Reading a helical face: a nanobody against a YCII-related domain protein

The target is a bacterial YCII-related domain-containing protein, and the binder is a nanobody, a single antibody domain of 115 residues. No assay was run: the structures and the effects on binding described here are all computed, none measured.

Target sequence: MPVYVITYEHPNEAGWHEHLGPHIDWLRAQLSDGSLLASGPLTDASQKEALLIINAPDRTVLDTLIRKDPYATEGLIENMVVREWDPIFGAFNEHSSMPG

Starting nanobody: QVQLQESGGGLVQPGGSLRLSCAASGSISGLILVGWYRQPPGKQREWVATIMGNGDIHYADSVKGRFAISRDNAKNTVYLQMNDLKPEDTAVYYCNAESLTSTSWGQGTQVTVSS

Folding the sequences together gives this model.
Amino acid sequence: MPVYVITYEHPNEAGWHEHLGPHIDWLRAQLSDGSLLASGPLTDASQKEALLIINAPDRTVLDTLIRKDPYATEGLIENMVVREWDPIFGAFNEHSSMPG
Amino acid sequence: QVQLQESGGGLVQPGGSLRLSCAASGSISGLILVGWYRQPPGKQREWVATIMGNGDIHYADSVKGRFAISRDNAKNTVYLQMNDLKPEDTAVYYCNAESLTSTSWGQGTQVTVSS
């Protein structure tokens, strides 16, 4: 099952904080079903950015999950980049093409 | 999962002040956030203020400069100091907490600002 690395910007900080609670609810739902592997802010960026690591069957399922994020429904996400990732070495190895 | 209990609501004249308290049944130091929301009569619930686990504080534009959120970790209590109250601040005020595993809401406390 593919692993996706998603980065995005959220320049509307007031909207970000306003919807943070519902966004955390969405994050916990994805953690509970095993699709979300990691999430957090990119702390060294010159602009406000976040990282998500999501395990999903394909890009269509991934896009459906992201569309349900309150941040997406409120139009707070900008410049989203989605890449497929093979985490062969490190803490995420069990989700790679070469578990072991 | 923490249980939350709000108190401190009441009837106040415009320009007056109230301090709301949100008492938690357990430690608040491990929570991602504690926040205040309000539901005006006949309207949807709206966000008011948040204090993050790291101490960062954020306010809705409509209350900036008039409301102050604070916490006392030793008492497991979060406060909302509301100053310069206006009739549009009339609402049921709810305390909310988010952890890694759960969401908690209090029962609400009524604030009425009437001229």

Residues are numbered sequentially along each chain, so the numbers do not follow an antibody scheme. In the starting model, the nanobody sits on a helical face of the target that runs from A14 to R28. That face is mixed: L20 and I24 are greasy, H17 is polar and aromatic, E18 and D25 are acidic, and R28 is basic. From the binder, I32 and L33 in CDR1 pack on I24 and L20 respectively. M52 in CDR2 also packs on L20, while its neighbor in the loop, H58, hydrogen-bonds to H17 and packs on it. Framework residue W47 covers H17 and E18. In CDR3, E98 packs on G21 and I24 and forms a salt bridge with R28, but its negative charge also lies close to that of D25. S99 and S102 each make a backbone hydrogen bond to R28, and T103 hydrogen-bonds to D25 and R28. This starting design is the first template. Each trial changes the current template, which is replaced only when a variant is predicted to bind better.

1. The first trial is L100R, in the binder's CDR3. It comes out behind in the prediction, so the template stays. In the template, L100 only grazes the target's R28. With arginine there, the model settles on no reliable placement, so there are no new contacts to compare. Arginine replaces a greasy side chain with a positively charged one near another positive charge, which may be part of the problem.

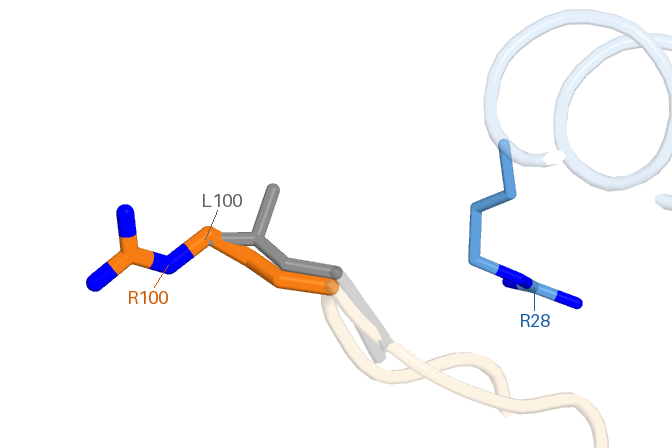
L100R beside the target's R28, with the variant laid onto the earlier design's pose; the old side chain is gray, the new one orange and the target blue. The close-ups each come from a single predicted structure, whose polar contacts are dashed; the discussion ignores those that don't recur across predictions.

2. Next comes M52V, in CDR2. Predicted binding is greatly reduced, and the template is kept. M52 packs on the target's L20 in the template, but the valine variant has no dependable modelled pose. Valine is still greasy but shorter than methionine, so lost reach is a plausible reason, though without a pose the contacts cannot confirm it.

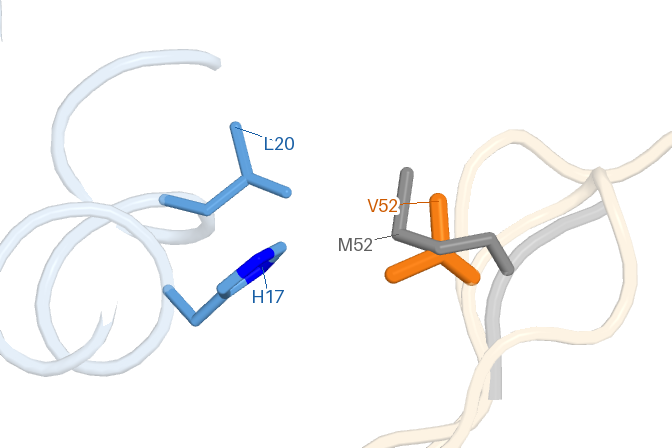
M52V near the target's H17 and L20.

3. Trial 3 returns to position 100 with L100S. The variant is predicted to bind worse than the template, which is carried forward unchanged. Again the leucine's light touch on R28 gives way to a model with no trustworthy placement. Serine is small, polar and uncharged, so a clash of charges cannot be the explanation here. Loss of leucine's greasy bulk is a more likely one.

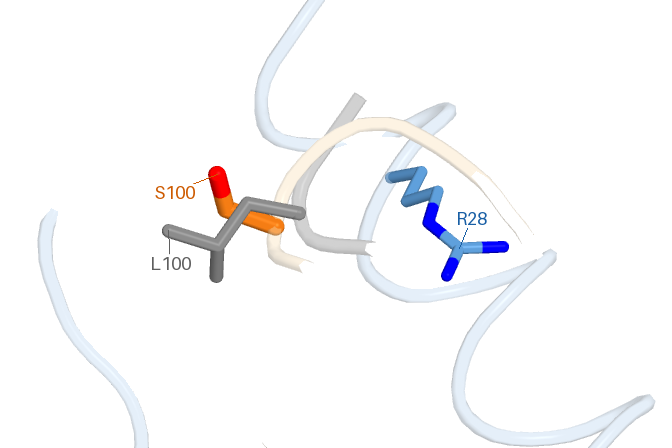
L100S beside the target's R28.

4. L100A trims the same side chain to a single methyl group. Predicted affinity is much lower, and the template remains as it was. Once more the model gives no firm pose. Alanine is nonpolar, so being greasy is apparently not enough at position 100; leucine's size may matter too. That is surprising for a residue with so little direct contact, and the contacts themselves do not explain it.

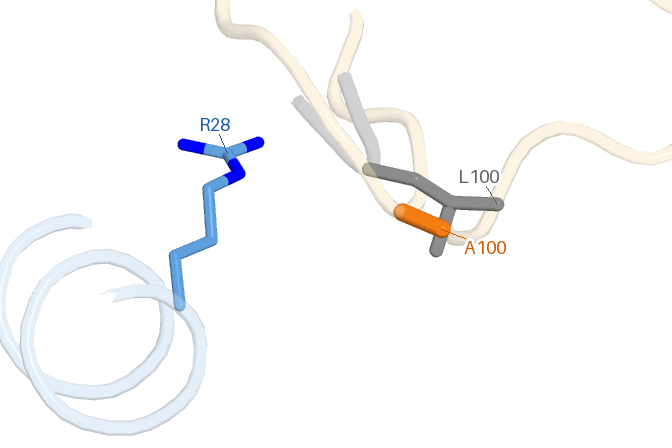
L100A beside the target's R28.

5. Trial 5 makes two neighboring mutations in CDR3, E98Y/S99I. Predicted binding is essentially unchanged, so the template keeps its place. At position 98, the glutamate's salt bridge with R28 disappears, and so does its negative charge beside D25. The tyrosine packs on G21, I24 and D25, and its side chain hydrogen-bonds to D25 and to the backbone of G21. I99 keeps the backbone hydrogen bond to R28 that S99 made. The gains and losses may roughly cancel, but the pair does not show what either mutation does alone.

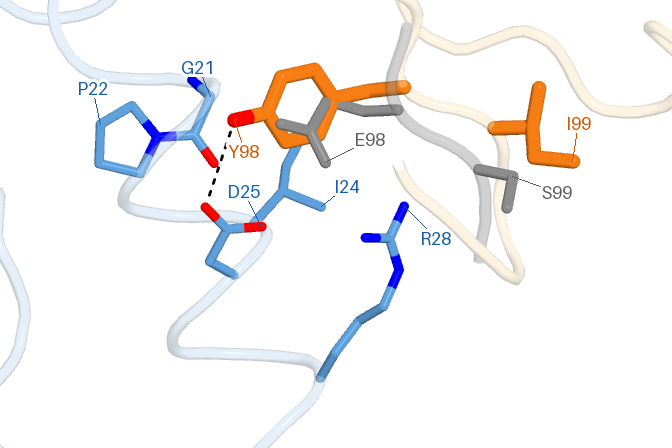
E98Y/S99I against the target's G21, P22, I24, D25 and R28.

6. H58G removes a whole side chain from CDR2. The modelled interaction gets much stronger, and this variant becomes the new template. H58 had hydrogen-bonded to the target's H17 and packed on it, whereas G58 hardly meets it. Meanwhile the binder's M52, which packed on L20, also packs on W16 and H17. The likely reading is that losing the bulky histidine lets methionine cover more of this patch, and that this is worth more than the lost hydrogen bond.

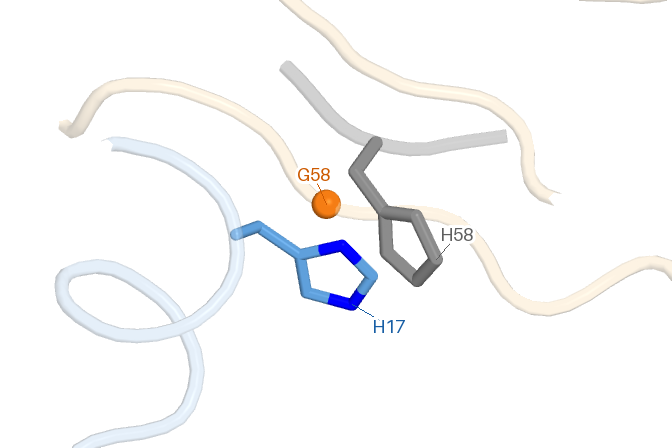
H58G beside the target's H17.

7. Trial 7 combines M52V/L100R on the G58 template. The double mutant comes out behind in the prediction, and the template stands. V52 keeps packing on L20 but loses W16 and H17, while R100 finds no steady partner on the target. The whole pose shifts: Y37 gains hydrogen bonds to D25 and R28, and L33 moves from L20 to I24, but I32 loses I24 and W47 loses A14. Valine's smaller reach fits the lost packing, though the two mutations' effects cannot be separated here.

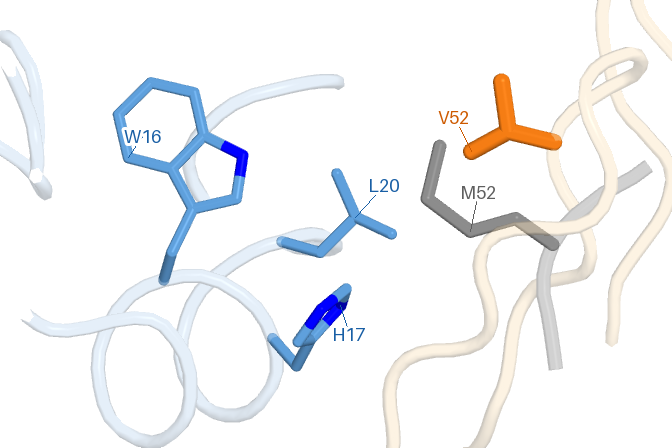
M52V, one of this trial's two mutations, near the target's W16, H17 and L20.

8. The pair I32F/S99I touches CDR1 and CDR3 together. It is predicted to bind worse, so the template does not change. I32 packs on the target's I24, but the larger F32 barely reaches it. I99 again keeps the backbone hydrogen bond to R28. Elsewhere L33 gains packing on I24 and L100 gains a backbone hydrogen bond to R28, while W47 loses A14. Phenylalanine's different size and shape may suit this spot poorly, but with two mutations made at once the blame stays uncertain.

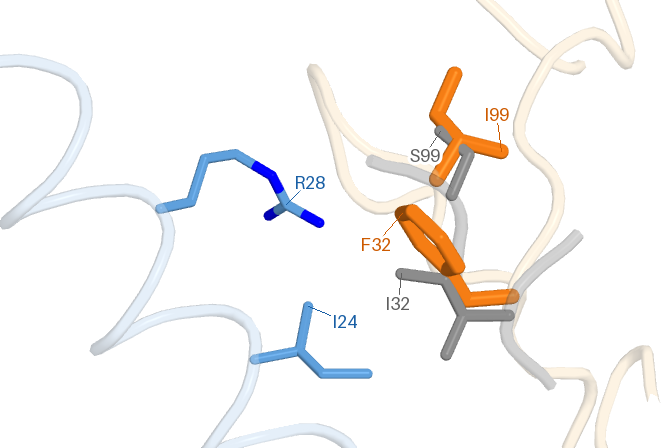
I32F/S99I near the target's I24 and R28.

9. L33F/M52V alters two greasy contacts at once. Predicted affinity falls a long way, and the template is retained. F33 packs on I24 instead of L20, and V52 holds L20 but gives up W16 and H17. The pose shifts as well: W47 picks up L20 but loses A14 and H17, I32 loses I24, and Y37 gains hydrogen bonds to D25 and R28. M52V also did badly alone on the starting design, so the shorter valine is a reasonable suspect, but this trial does not isolate the effect of phenylalanine.

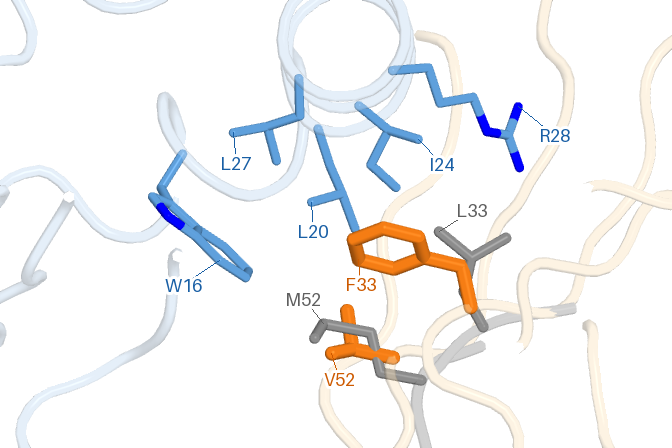
L33F/M52V near the target's W16, L20, I24, L27 and R28, with the old binder laid onto the new pose.

10. Trial 10 makes E98Y alone, on the G58 template. It comes out ahead in the prediction and is carried forward as the new template. Y98 keeps the packing on G21 and I24 but gives up the glutamate's salt bridge with R28. L33 adds packing on I24 and L100 adds a backbone hydrogen bond to R28, while T103 loses its hydrogen bond to D25 and keeps the one to R28. Removing a negative charge from beside the acidic D25 probably helps, enough to outweigh the lost salt bridge.

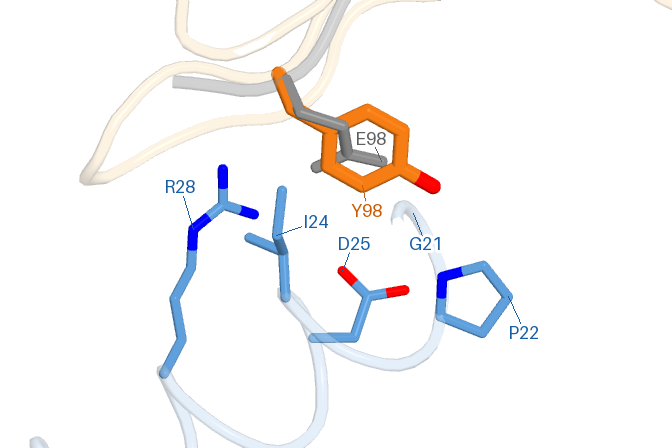
E98Y against the target's G21, P22, I24, D25 and R28.

11. I57K places a charged residue in CDR2. Predicted binding is about the same, so the template is not replaced. Both the isoleucine and the lysine make only marginal contact with the target's H17, and the neighboring D56 loses its packing there. A side chain this far out on the edge probably has little influence, whether greasy or charged.

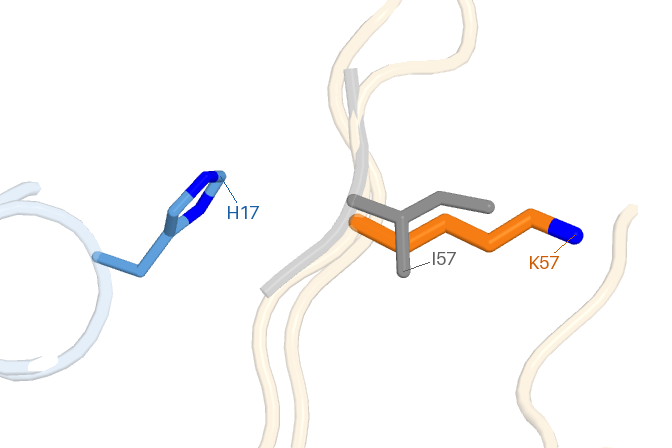
I57K beside the target's H17.

12. Trial 12 pairs L33W/S102N. The modelled interaction gets weaker, and the template stays in place. L33 packs on the target's L20 and I24; W33 keeps L20 and gains G21 but loses I24. N102 preserves the backbone hydrogen bond to R28, and D56 loses its packing on H17. Tryptophan may be too bulky to cover both greasy residues from here, though S102N could also contribute.

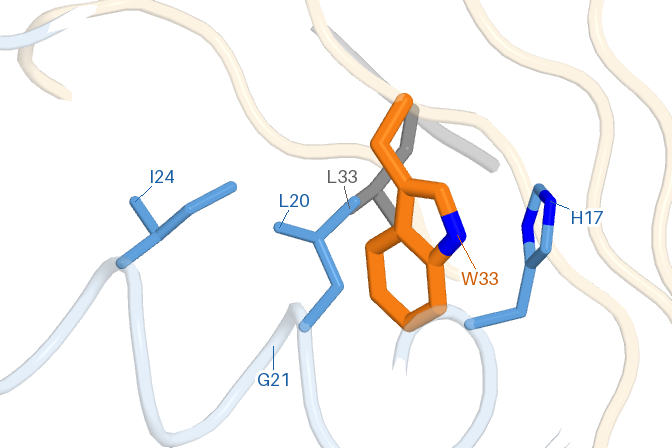
L33W, one of this trial's two mutations, near the target's H17, L20, G21 and I24.

13. T103A removes a hydroxyl group from CDR3. The variant is predicted to bind worse, and the template is kept. T103 hydrogen-bonds to R28, which A103 hardly touches. S99 and L100 also lose their backbone hydrogen bonds to R28. Y98 gains packing on D25 and hydrogen bonds to D25 and the backbone of G21, but this does not make up the difference. Alanine cannot replace the threonine's polar contact, which likely accounts for some of the loss.

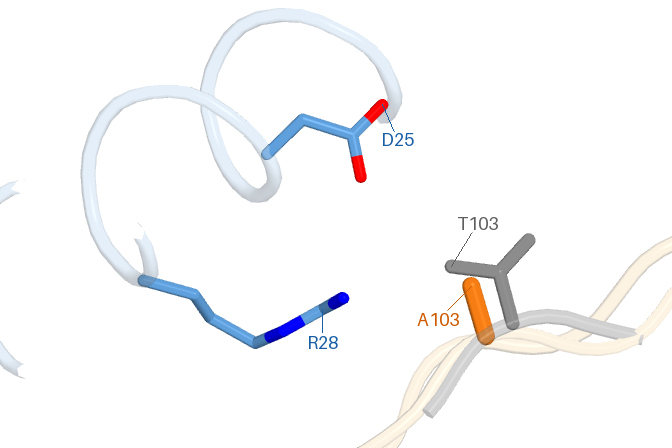
T103A near the target's D25 and R28.

14. L33F/I57K joins a CDR1 mutation to one in CDR2. Predicted binding is greatly improved, and the double mutant becomes the template. F33 packs on L20, G21 and I24, one residue more than L33 covered. Y98 now packs on D25 too, and hydrogen-bonds to D25 and to the backbone of G21. K57 remains marginal, and D56 loses H17. Since I57K alone changed little on this same template, the broad, greasy phenylalanine is the likelier source of the gain, although L33F was not tried here by itself.

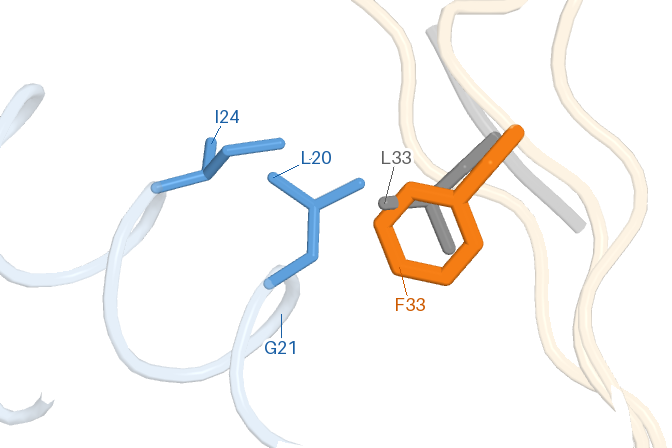
L33F, one of this trial's two mutations, against the target's L20, G21 and I24.

15. F33V tests the same CDR1 position with a smaller side chain. It falls behind in the prediction, and the template holds. V33 packs only on L20, losing G21 and I24. Y98 loses its hydrogen bonds to D25 and the backbone of G21, along with its packing on D25. Valine is greasy but too small to cover what phenylalanine does, which probably explains the weaker result.

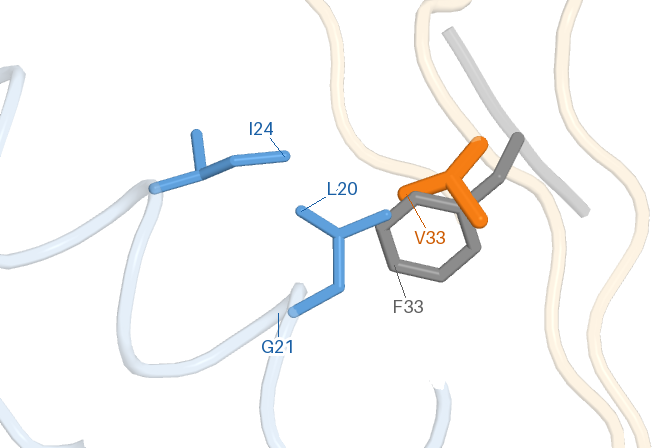
F33V against the target's L20, G21 and I24.

16. Trial 16 makes S99G/L100E in CDR3. Predicted affinity is lower, and the template is unchanged. Both positions keep their backbone hydrogen bonds to R28, so the listed contacts do not explain the drop. Putting a negative charge near the positive R28 might have been expected to help, but no such gain appears, and the pair leaves open which mutation does the harm.

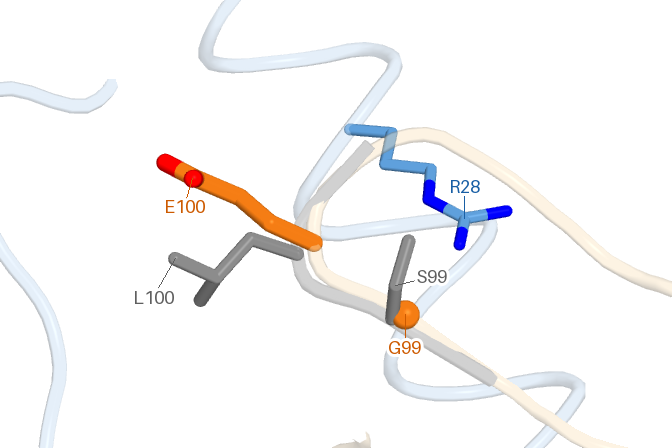
S99G/L100E beside the target's R28.

The best design overall is therefore the one from trial 14. It differs from the start by L33F, I57K, H58G and E98Y, and is predicted to bind far better than the starting nanobody, with a confidently modelled interface.

Final nanobody: QVQLQESGGGLVQPGGSLRLSCAASGSISGLIFVGWYRQPPGKQREWVATIMGNGDKGYADSVKGRFAISRDNAKNTVYLQMNDLKPEDTAVYYCNAYSLTSTSWGQGTQVTVSS

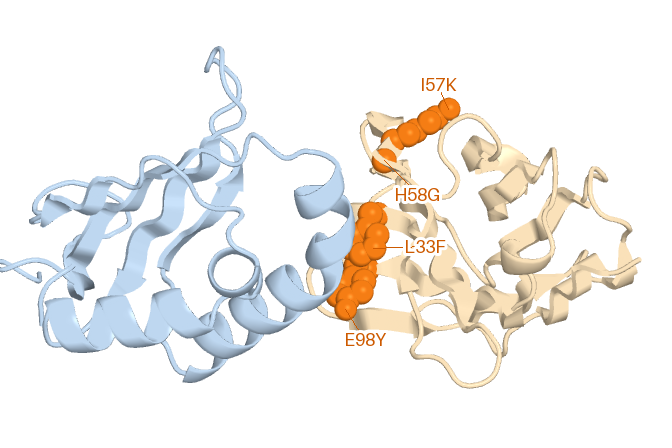
The whole final complex, with the target in pale blue, the binder in pale orange and the side chains that differ from the start as orange spheres.

What does this target want from a binder? The predictions favor a greasy center framed by well-placed polar contacts. At position 33, a phenylalanine that spans L20, G21 and I24 looks best. Valine is too small, and tryptophan did poorly, though only alongside another mutation. At position 52, methionine's reach over W16, H17 and L20 is worth protecting, since every variant carrying valine there was predicted to bind worse. Position 58 favors glycine over histidine, a reminder that giving up a hydrogen bond can pay off when neighboring contacts improve.

Around D25 and R28, the predictions favor a tyrosine at position 98, which can pack and hydrogen-bond without setting a negative charge against D25. Threonine at 103 should stay for its hydrogen bond to R28. Leucine at 100 is best left alone: arginine, serine and alanine each lost ground there, and glutamate did so in a pair, even though the leucine's side chain shows little contact. The backbone hydrogen bonds from 99, 100 and 102 to R28 depend on how the loop is held, and they can survive a mutation that still weakens predicted binding. Isoleucine at 32 seems preferable to phenylalanine, but that evidence comes from a double mutant. Position 57 looks tolerant. W47, which packs on A14, H17 and E18 in the final model, was never varied, so its importance is suggested only by its contacts.